The target is a UPF0033 domain-containing protein from Gammaproteobacteria: MTVEFSVDVELDATRLRCPMPLLKLKQQLNRMSVGQCIRVRATDKGSVRDFAAFLGQVGHRMLEQAEISDEFVFIIQKES

The starting binder is a 114-residue nanobody: DVQLQESGGGLVQAGGSLRLSCAASGSVSDLLMMGWWRQAPGKEREFVARILTSGSTLLADSVKGRFTISIDSAENTLALQMNRLKPEDTAVYYCFAVDDNLYWGQGTQVTVSS

Computed backbone of the complex, before any changes:
């Protein structure tokens, strides 16, 4: 089931390798307001585990996660 | 700031083992991740392994089953156990750590002779 929601920030983390996708995501979230959503595109498969662990520690919500044509796409909502 | 100091590199015959260490000091309470990259002569830096504060690990496909990453949180010391070493593992190994910034060590040389 696909959920439609507004995306406030786009982050292109494709062609980046660990730890750069996580670092850039954290930097963007720090500049966002609670409730805003970010879409992240990455190609490093480690980002799946990195993002899941990071979000679990800080409490942001993973709204969507998909793998499309060798890219990983995440939609994350800032909650704190 | 975080300071990183690597040790444990050296020369080893193929099939052998080495254990690298990276001591972290300074403002370490906010670290999210530590890990290792390596750079062989004439090649780009290559991801090797990382460990999150949760204990979750990820290793590059080229080293899975041979390398193990761990951290002693009481001493803030990262370790990389390297087993069944191959000549292609020859490189300078760099420790890294992440909070809101990215920190690198100065590197330690690992040389695997055939």
């Amino acid at each position: 089931m696909t959920v439609e929601f507004s995306v406030d920030v786009e982050l292109d983390a494709t062609r980046l390798r660990c730890p750069m996708p996580l670092l850039k995501l954290k930097q963007q979230l720090n500049r966002m307001s609670v409730g805003q959503c970010i879409r992240v595109r990455a190609t490093d498969k480690g980002s799946v585990r990195d993002f899941a662990a990071f979000l679990g520690q800080v409490g942001h919500r993973m709204l969507e996660q998909a793998e499309i044509s060798d890219e990983f796409v995440f939609i994350i909502q800032k909650e704190s | 700031d975080v300071q990183l100091q690597e040790s444990g590199g050296g020369l080893v015959q193929a099939g052998g083992s080495l254990r690298l260490s990276c001591a972290a000091s300074g403002s370490v309470s906010d670290l999210l991740m530590m890990g290792w990259w390596r750079q062989a002569p004439g090649k780009e830096r290559e991801f090797v392994a990382r460990i999150l504060t949760s204990g979750s690990t990820l290793l590059a496909d080229s080293v899975k089953g041979r390398f193990t990453i761990s951290i002693d949180s009481a001493e803030n010391t990262l370790a990389l156990q390297m087993n069944r070493l191959k000549p292609e593992d020859t490189a300078v190994y760099y420790c890294f750590a992440v909070d809101d910034n990215l920190y690198w060590g100065q590197g330690t040389q690992v040389t695997v002779s055939s």

The site spans a target loop, Arg17 to Pro19, and two helical stretches, Met20 to Asn30 and Gly46 to Gln57. Numbering is sequential along each chain, with no antibody scheme. All structures and outcomes here are computed predictions, not laboratory measurements. Each step alters the nanobody's parent sequence, the best design so far.

## Step 1: Leu58→Met

Leu58, in CDR2, only grazes the target's Gly46 and Arg49. The predicted verdict on Leu58→Met is unchanged binding. Methionine settles against Gly46, but this small contact apparently adds little. The parent stays.

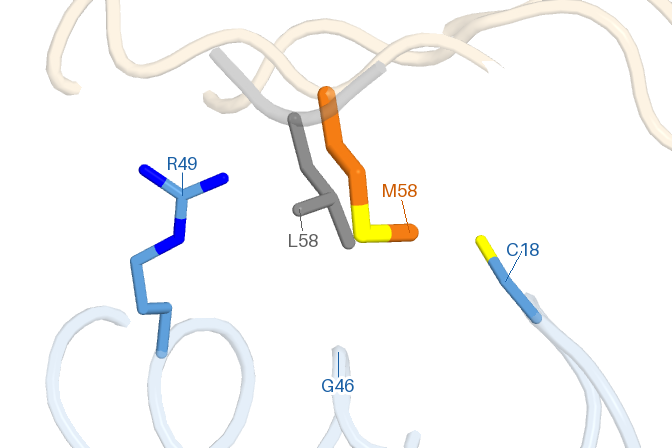
Leu58→Met near target Gly46 and Arg49, with the old side chain gray, the new one orange and target residues blue. The close-ups each come from a single predicted structure, whose polar contacts are dashed; the description keeps to bonds found in a majority of the models.

## Step 2: Arg50→Ile and Asp100→Asn

CDR2's Arg50 rests on target Cys18 and forms a salt bridge with target Asp50, while CDR3's Asp100 forms one with target Lys26. Together, the substitutions decrease predicted affinity and are dropped. No reliable binding arrangement emerges. Losing two charge pairs is a plausible cause, though either substitution could be responsible.

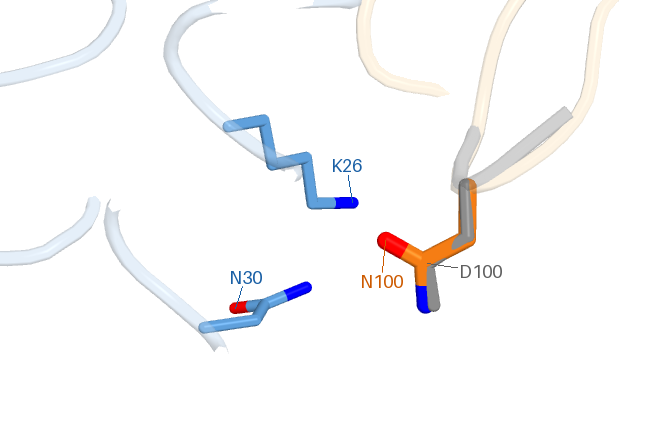
Asp100→Asn laid onto the parent's pose, beside target Lys26 and Asn30.

## Step 3: Val98→Asn

Val98, in CDR3, lies against target Pro19. Looking at Val98→Asn, the modelled binding verdict is unfavorable, so valine stays. The variant cannot be placed with confidence, perhaps because a polar amide is a poor partner for proline's nonpolar ring.

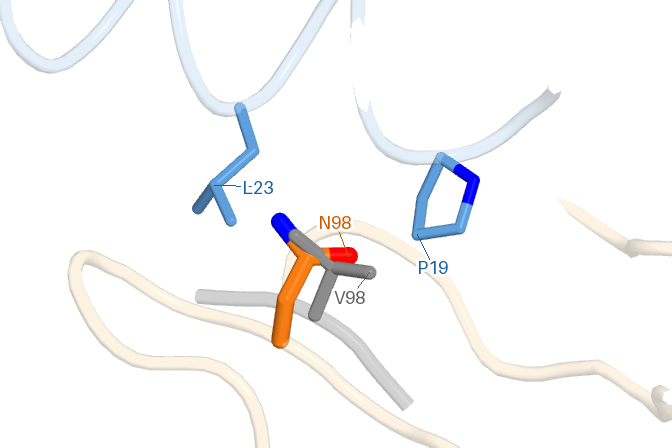
Val98→Asn with target Pro19 and Leu23.

## Step 4: Leu58→Tyr

Here an aromatic ring replaces the leucine that brushes target Gly46 and Arg49. My read on the prediction: probably no real difference. Tyrosine leans on Gly46, while the binder's Leu102 loses touch with target Pro19. Extra bulk seems to offer no net benefit, and leucine stays.

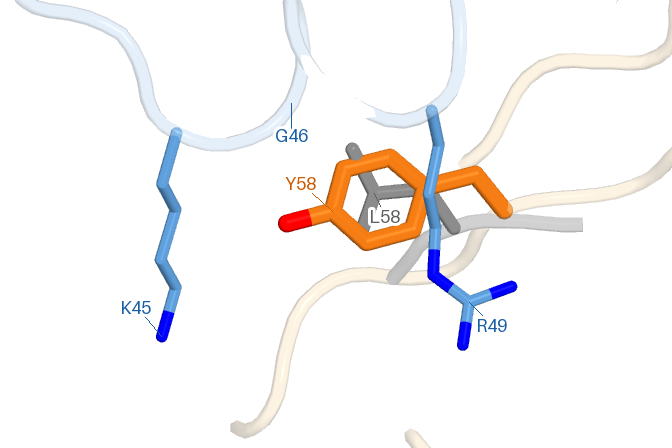
Leu58→Tyr near target Lys45, Gly46 and Arg49.

## Step 5: Leu32→Trp and Thr53→His

CDR1's Leu32 contacts target Phe54, and CDR2's Thr53 hydrogen-bonds to target Gln57. The computed verdict for the pair is neutral. Tryptophan reaches the target's Leu22, Leu23 and Lys26 instead of Phe54, and histidine only skims Gln57. Gains and losses may cancel. Neither substitution is kept.

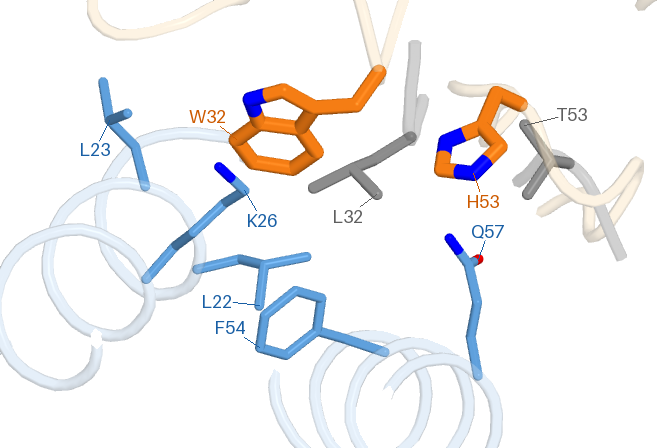
Leu32→Trp and Thr53→His with target Leu22, Leu23, Lys26, Phe54 and Gln57.

## Step 6: Asn101→Val

Asn101, in CDR3, makes glancing contact with target Leu23. The verdict on Asn101→Val is unchanged predicted binding. Valine is just as peripheral, probably too distant for its hydrophobicity to matter. The parent stands.

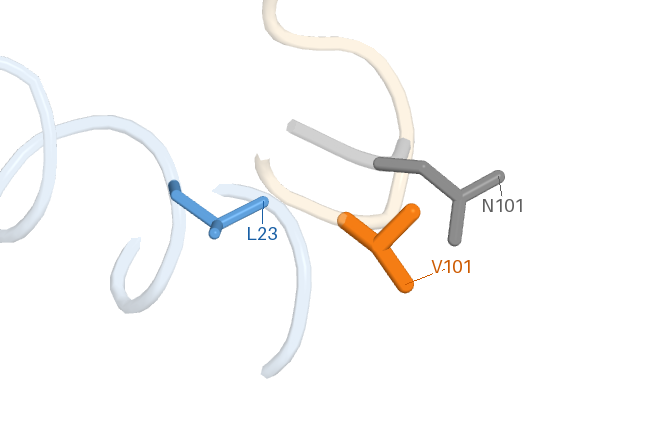
Asn101→Val beside target Leu23.

## Step 7: Thr57→Asp

CDR2's Thr57 makes a backbone hydrogen bond to target Arg49. Within the binder, this change leaves modelled affinity about the same. Aspartate preserves the bond, which needs no particular side chain, and gains no salt bridge. Threonine stays.

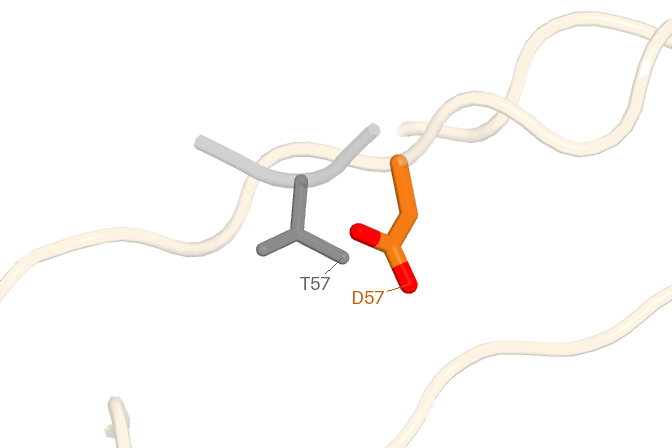
Thr57→Asp, with no target residue close enough to be drawn.

## Step 8: Met33→Tyr

Met33, in CDR1, nestles against target Cys18 and Pro19. For Met33→Tyr, the predicted verdict is unfavorable, and methionine remains. The complex has no trustworthy pose. A rigid ring may not fit where a flexible chain does.

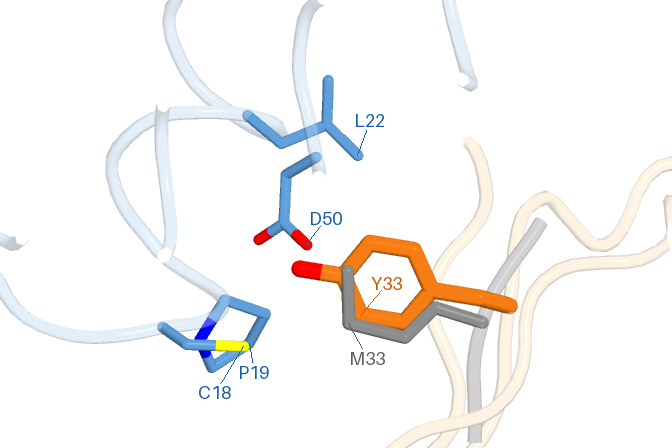
Met33→Tyr among target Cys18, Pro19, Leu22 and Asp50.

## Step 9: Asp100→Trp

This substitution puts a large ring in place of the aspartate paired with target Lys26. My read: probably no real difference in predicted affinity. Tryptophan lies against the target's Lys26 and Asn30, with a backbone hydrogen bond to Gln27. The binder's Asp30 picks up a salt bridge and backbone hydrogen bond to Lys26, while its Asp61 loses a salt bridge to target Lys45. The exchange looks even, and the parent stays.

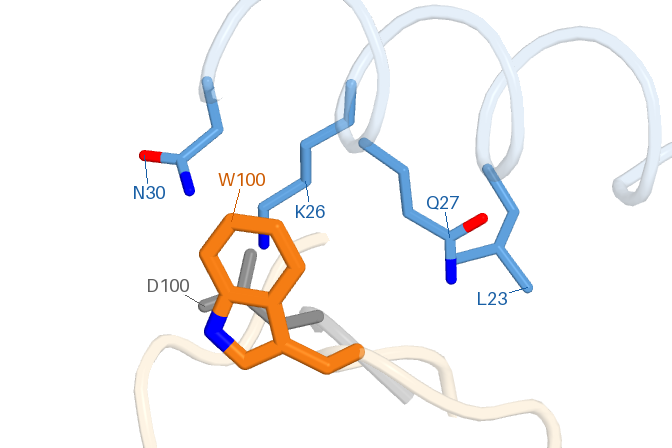
Asp100→Trp with target Lys26, Gln27 and Asn30.

## Step 10: Leu52→Phe

Leu52, in CDR2, touches only Ala53 on the target. The computed verdict is a large gain, and this becomes the parent sequence.

Phenylalanine contacts the target's Leu22, Asp50, Ala53 and Phe54. Its broad ring likely fills a mostly nonpolar space between the helical stretches that leucine leaves open. Elsewhere, the binder's Met33 reaches target Leu22, and its Ser54 and Asp100 gain hydrogen bonds to target Gln57 and Asn30, respectively.

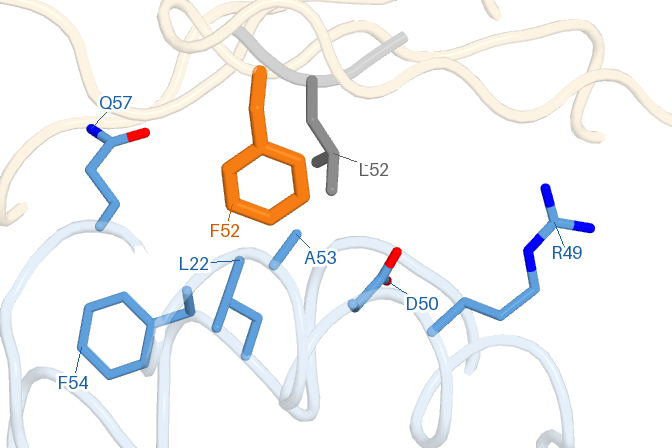
Leu52→Phe among target Leu22, Asp50, Ala53 and Phe54.

## Step 11: Leu58→Glu and Val98→Gln

Leu58 now rests on target Arg49, and Val98 still sits on target Pro19. The verdict on the pair is sharply reduced predicted binding, so both are discarded. The model finds no convincing pose. Glutamate could be repelled by target Asp50, and glutamine puts another amide beside Pro19, but their effects cannot be separated.

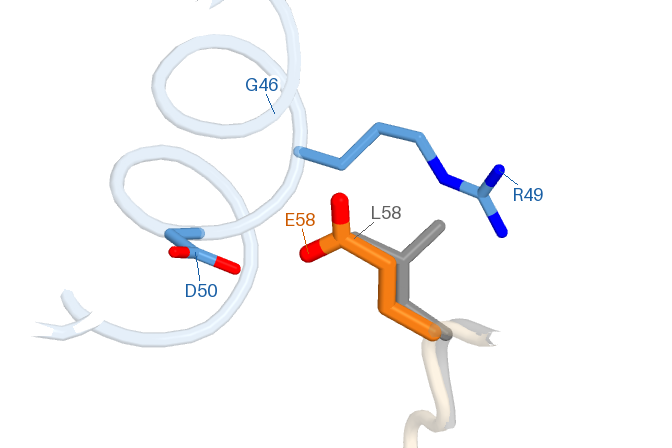
Leu58→Glu laid onto the parent's pose, near target Gly46, Arg49 and Asp50.

## Step 12: Leu102→Ile

CDR3's Leu102 also contacts target Pro19. Switching to its isomer does not appreciably alter expected affinity. Isoleucine holds Pro19 and adds target Leu23, suggesting that either hydrophobic shape serves. Leucine stays.

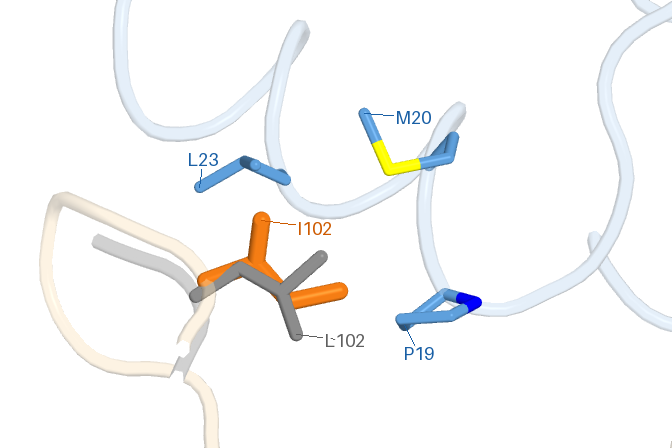
Leu102→Ile with target Pro19, Met20 and Leu23.

## Step 13: Ser56→Phe and Thr57→Met

In CDR2, Ser56 scarcely reaches target Ala53, and Thr57 has its backbone hydrogen bond to target Arg49. Looking at both substitutions, the predicted verdict is unfavorable, and neither is kept. Phenylalanine meets Ala53, and the binder's Arg50 gains contacts with target Gly46 and Asp50, but Met57 has no lasting contact. The two larger side chains may shift the loop and so break the backbone bond.

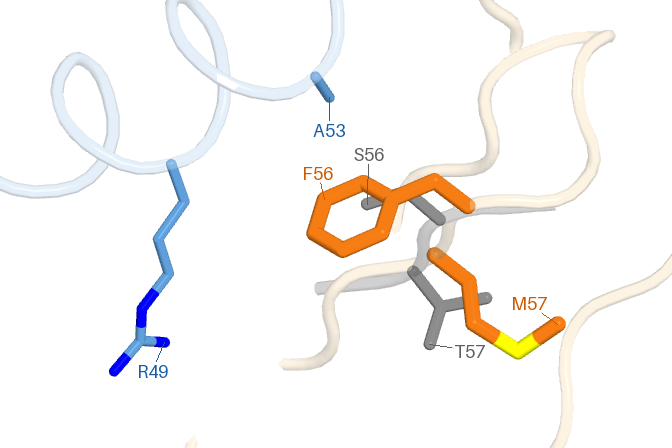
Ser56→Phe and Thr57→Met near target Arg49 and Ala53.

## Step 14: Leu32→Ile and Asp99→Thr

Leu32 now contacts the target's Leu22, Lys26 and Phe54, while CDR3's Asp99 grazes its Leu23 and Lys26. My read on the model: probably a gain in affinity. Both substitutions enter the parent sequence.

Isoleucine keeps Lys26 and Phe54, trading Leu22 for target Gln57, and Thr99 makes a backbone hydrogen bond to Lys26. Both new residues branch close to the backbone and might steady their loops, but neither can be credited alone.

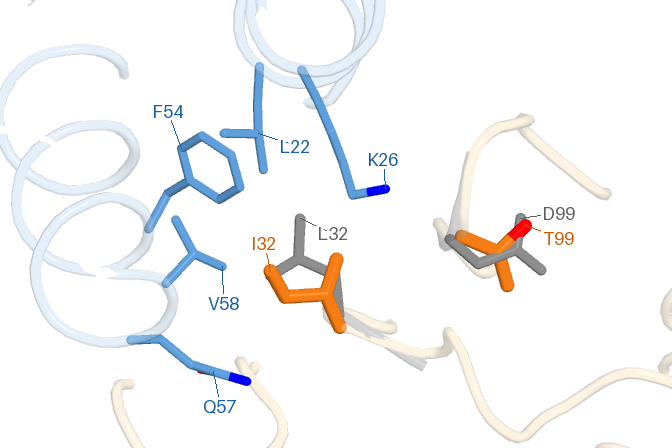
Leu32→Ile and Asp99→Thr with target Leu22, Lys26, Phe54 and Gln57.

## Step 15: Leu58→Arg

A long, positive side chain replaces the leucine resting on target Arg49. The computed verdict is a gain, and Arg58 joins the parent sequence. It runs along the target's Gly46 and Arg49 and forms a salt bridge with its Asp50. Methionine and tyrosine also reached Gly46 without benefit, so the charge pair is the likely difference.

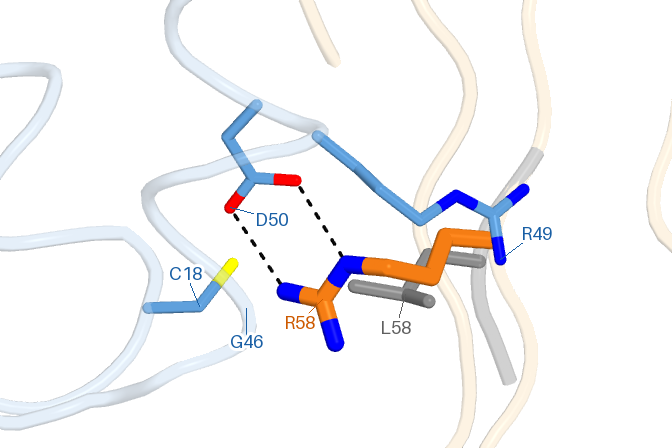
Leu58→Arg with target Gly46, Arg49 and Asp50.

## Step 16: Phe52→Leu

This substitution restores the original leucine where Phe52 contacts the target's Leu22, Asp50, Ala53 and Phe54. The verdict is greatly reduced predicted binding, so phenylalanine stays. Leucine reaches only Ala53. The binder's Met33 and Arg50 also lose target Pro19 and Cys18, respectively, although its Val98 gains target Leu23. The ring appears to help seat the wider interface.

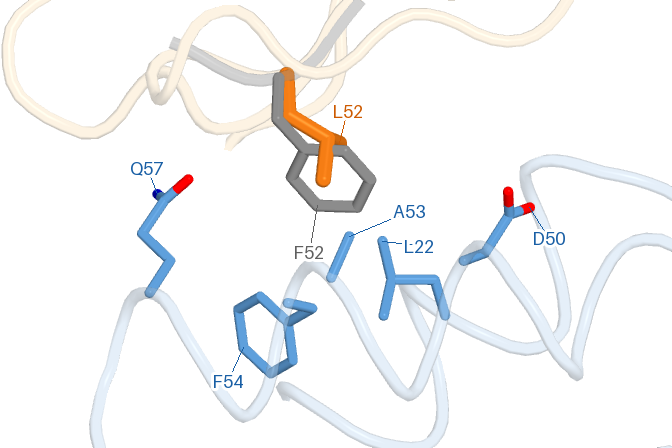
Phe52→Leu among target Leu22, Asp50, Ala53 and Phe54.

## Step 17: Asp100→Leu

Asp100 now has a salt bridge to target Lys26, a hydrogen bond to target Asn30 and a backbone hydrogen bond to target Gln27. Changing it to leucine makes little difference to modelled affinity. Leucine keeps the backbone bond and lies against Lys26 and Asn30. As with tryptophan, packing seems able to replace the charge pair. Aspartate stays.

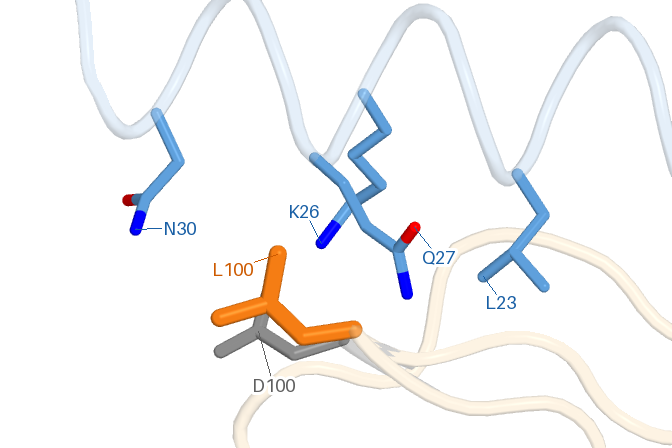
Asp100→Leu with target Lys26, Gln27 and Asn30.

## Step 18: Arg58→Gln

Arg58 lies along target Gly46 and Arg49, paired with target Asp50. Looking at Arg58→Gln, the predicted verdict is strongly unfavorable, and arginine is retained. Shorter and uncharged, glutamine only brushes those residues, probably lacking both the reach and the attraction. The binder's Met33 also trades target Pro19 for Cys18, and its Ser54 loses packing against target Gln57.

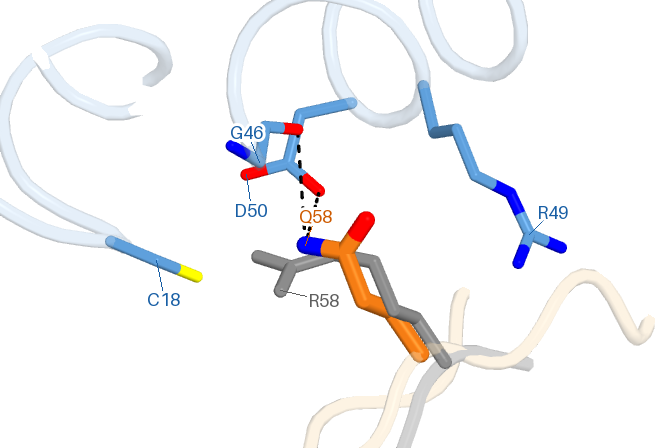
Arg58→Gln near target Gly46, Arg49 and Asp50.

## What the predictions favor

The best design carries Leu32→Ile, Leu52→Phe, Leu58→Arg and Asp99→Thr. Its interface is modelled with confidence, and it is predicted to bind far better than the start: DVQLQESGGGLVQAGGSLRLSCAASGSVSDLIMMGWWRQAPGKEREFVARIFTSGSTRLADSVKGRFTISIDSAENTLALQMNRLKPEDTAVYYCFAVTDNLYWGQGTQVTVSS

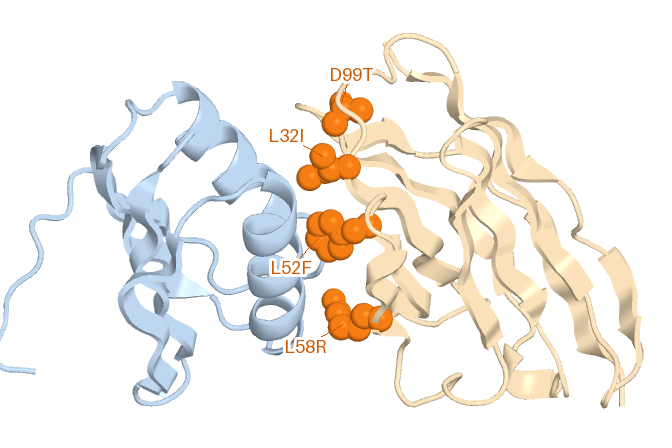
The whole final complex, target pale blue and binder pale orange, with side chains that differ from the start as orange spheres.

Above all, the predictions favor phenylalanine at binder position 52, filling the space by the target's Leu22, Ala53 and Phe54. Next comes arginine at 58, joining the binder's Arg50 in pairing with target Asp50. Ile32 and Thr99, both beside target Lys26, are supported as a pair.

Around the target's Arg17 to Pro19 loop, the models keep a largely nonpolar surface: the binder's Met33, Val98 and Leu102, plus the untested Trp37, Phe47 and Phe96. Binder position 100 tolerates aspartate, leucine or tryptophan, and valine at 101 changes little.

The predictions argue against leucine at binder position 52, glutamine at 58, tyrosine at 33 and asparagine at 98. They also disfavor enlarging 56 and 57 together, combining Glu58 with Gln98, or removing the charges at 50 and 100 at once.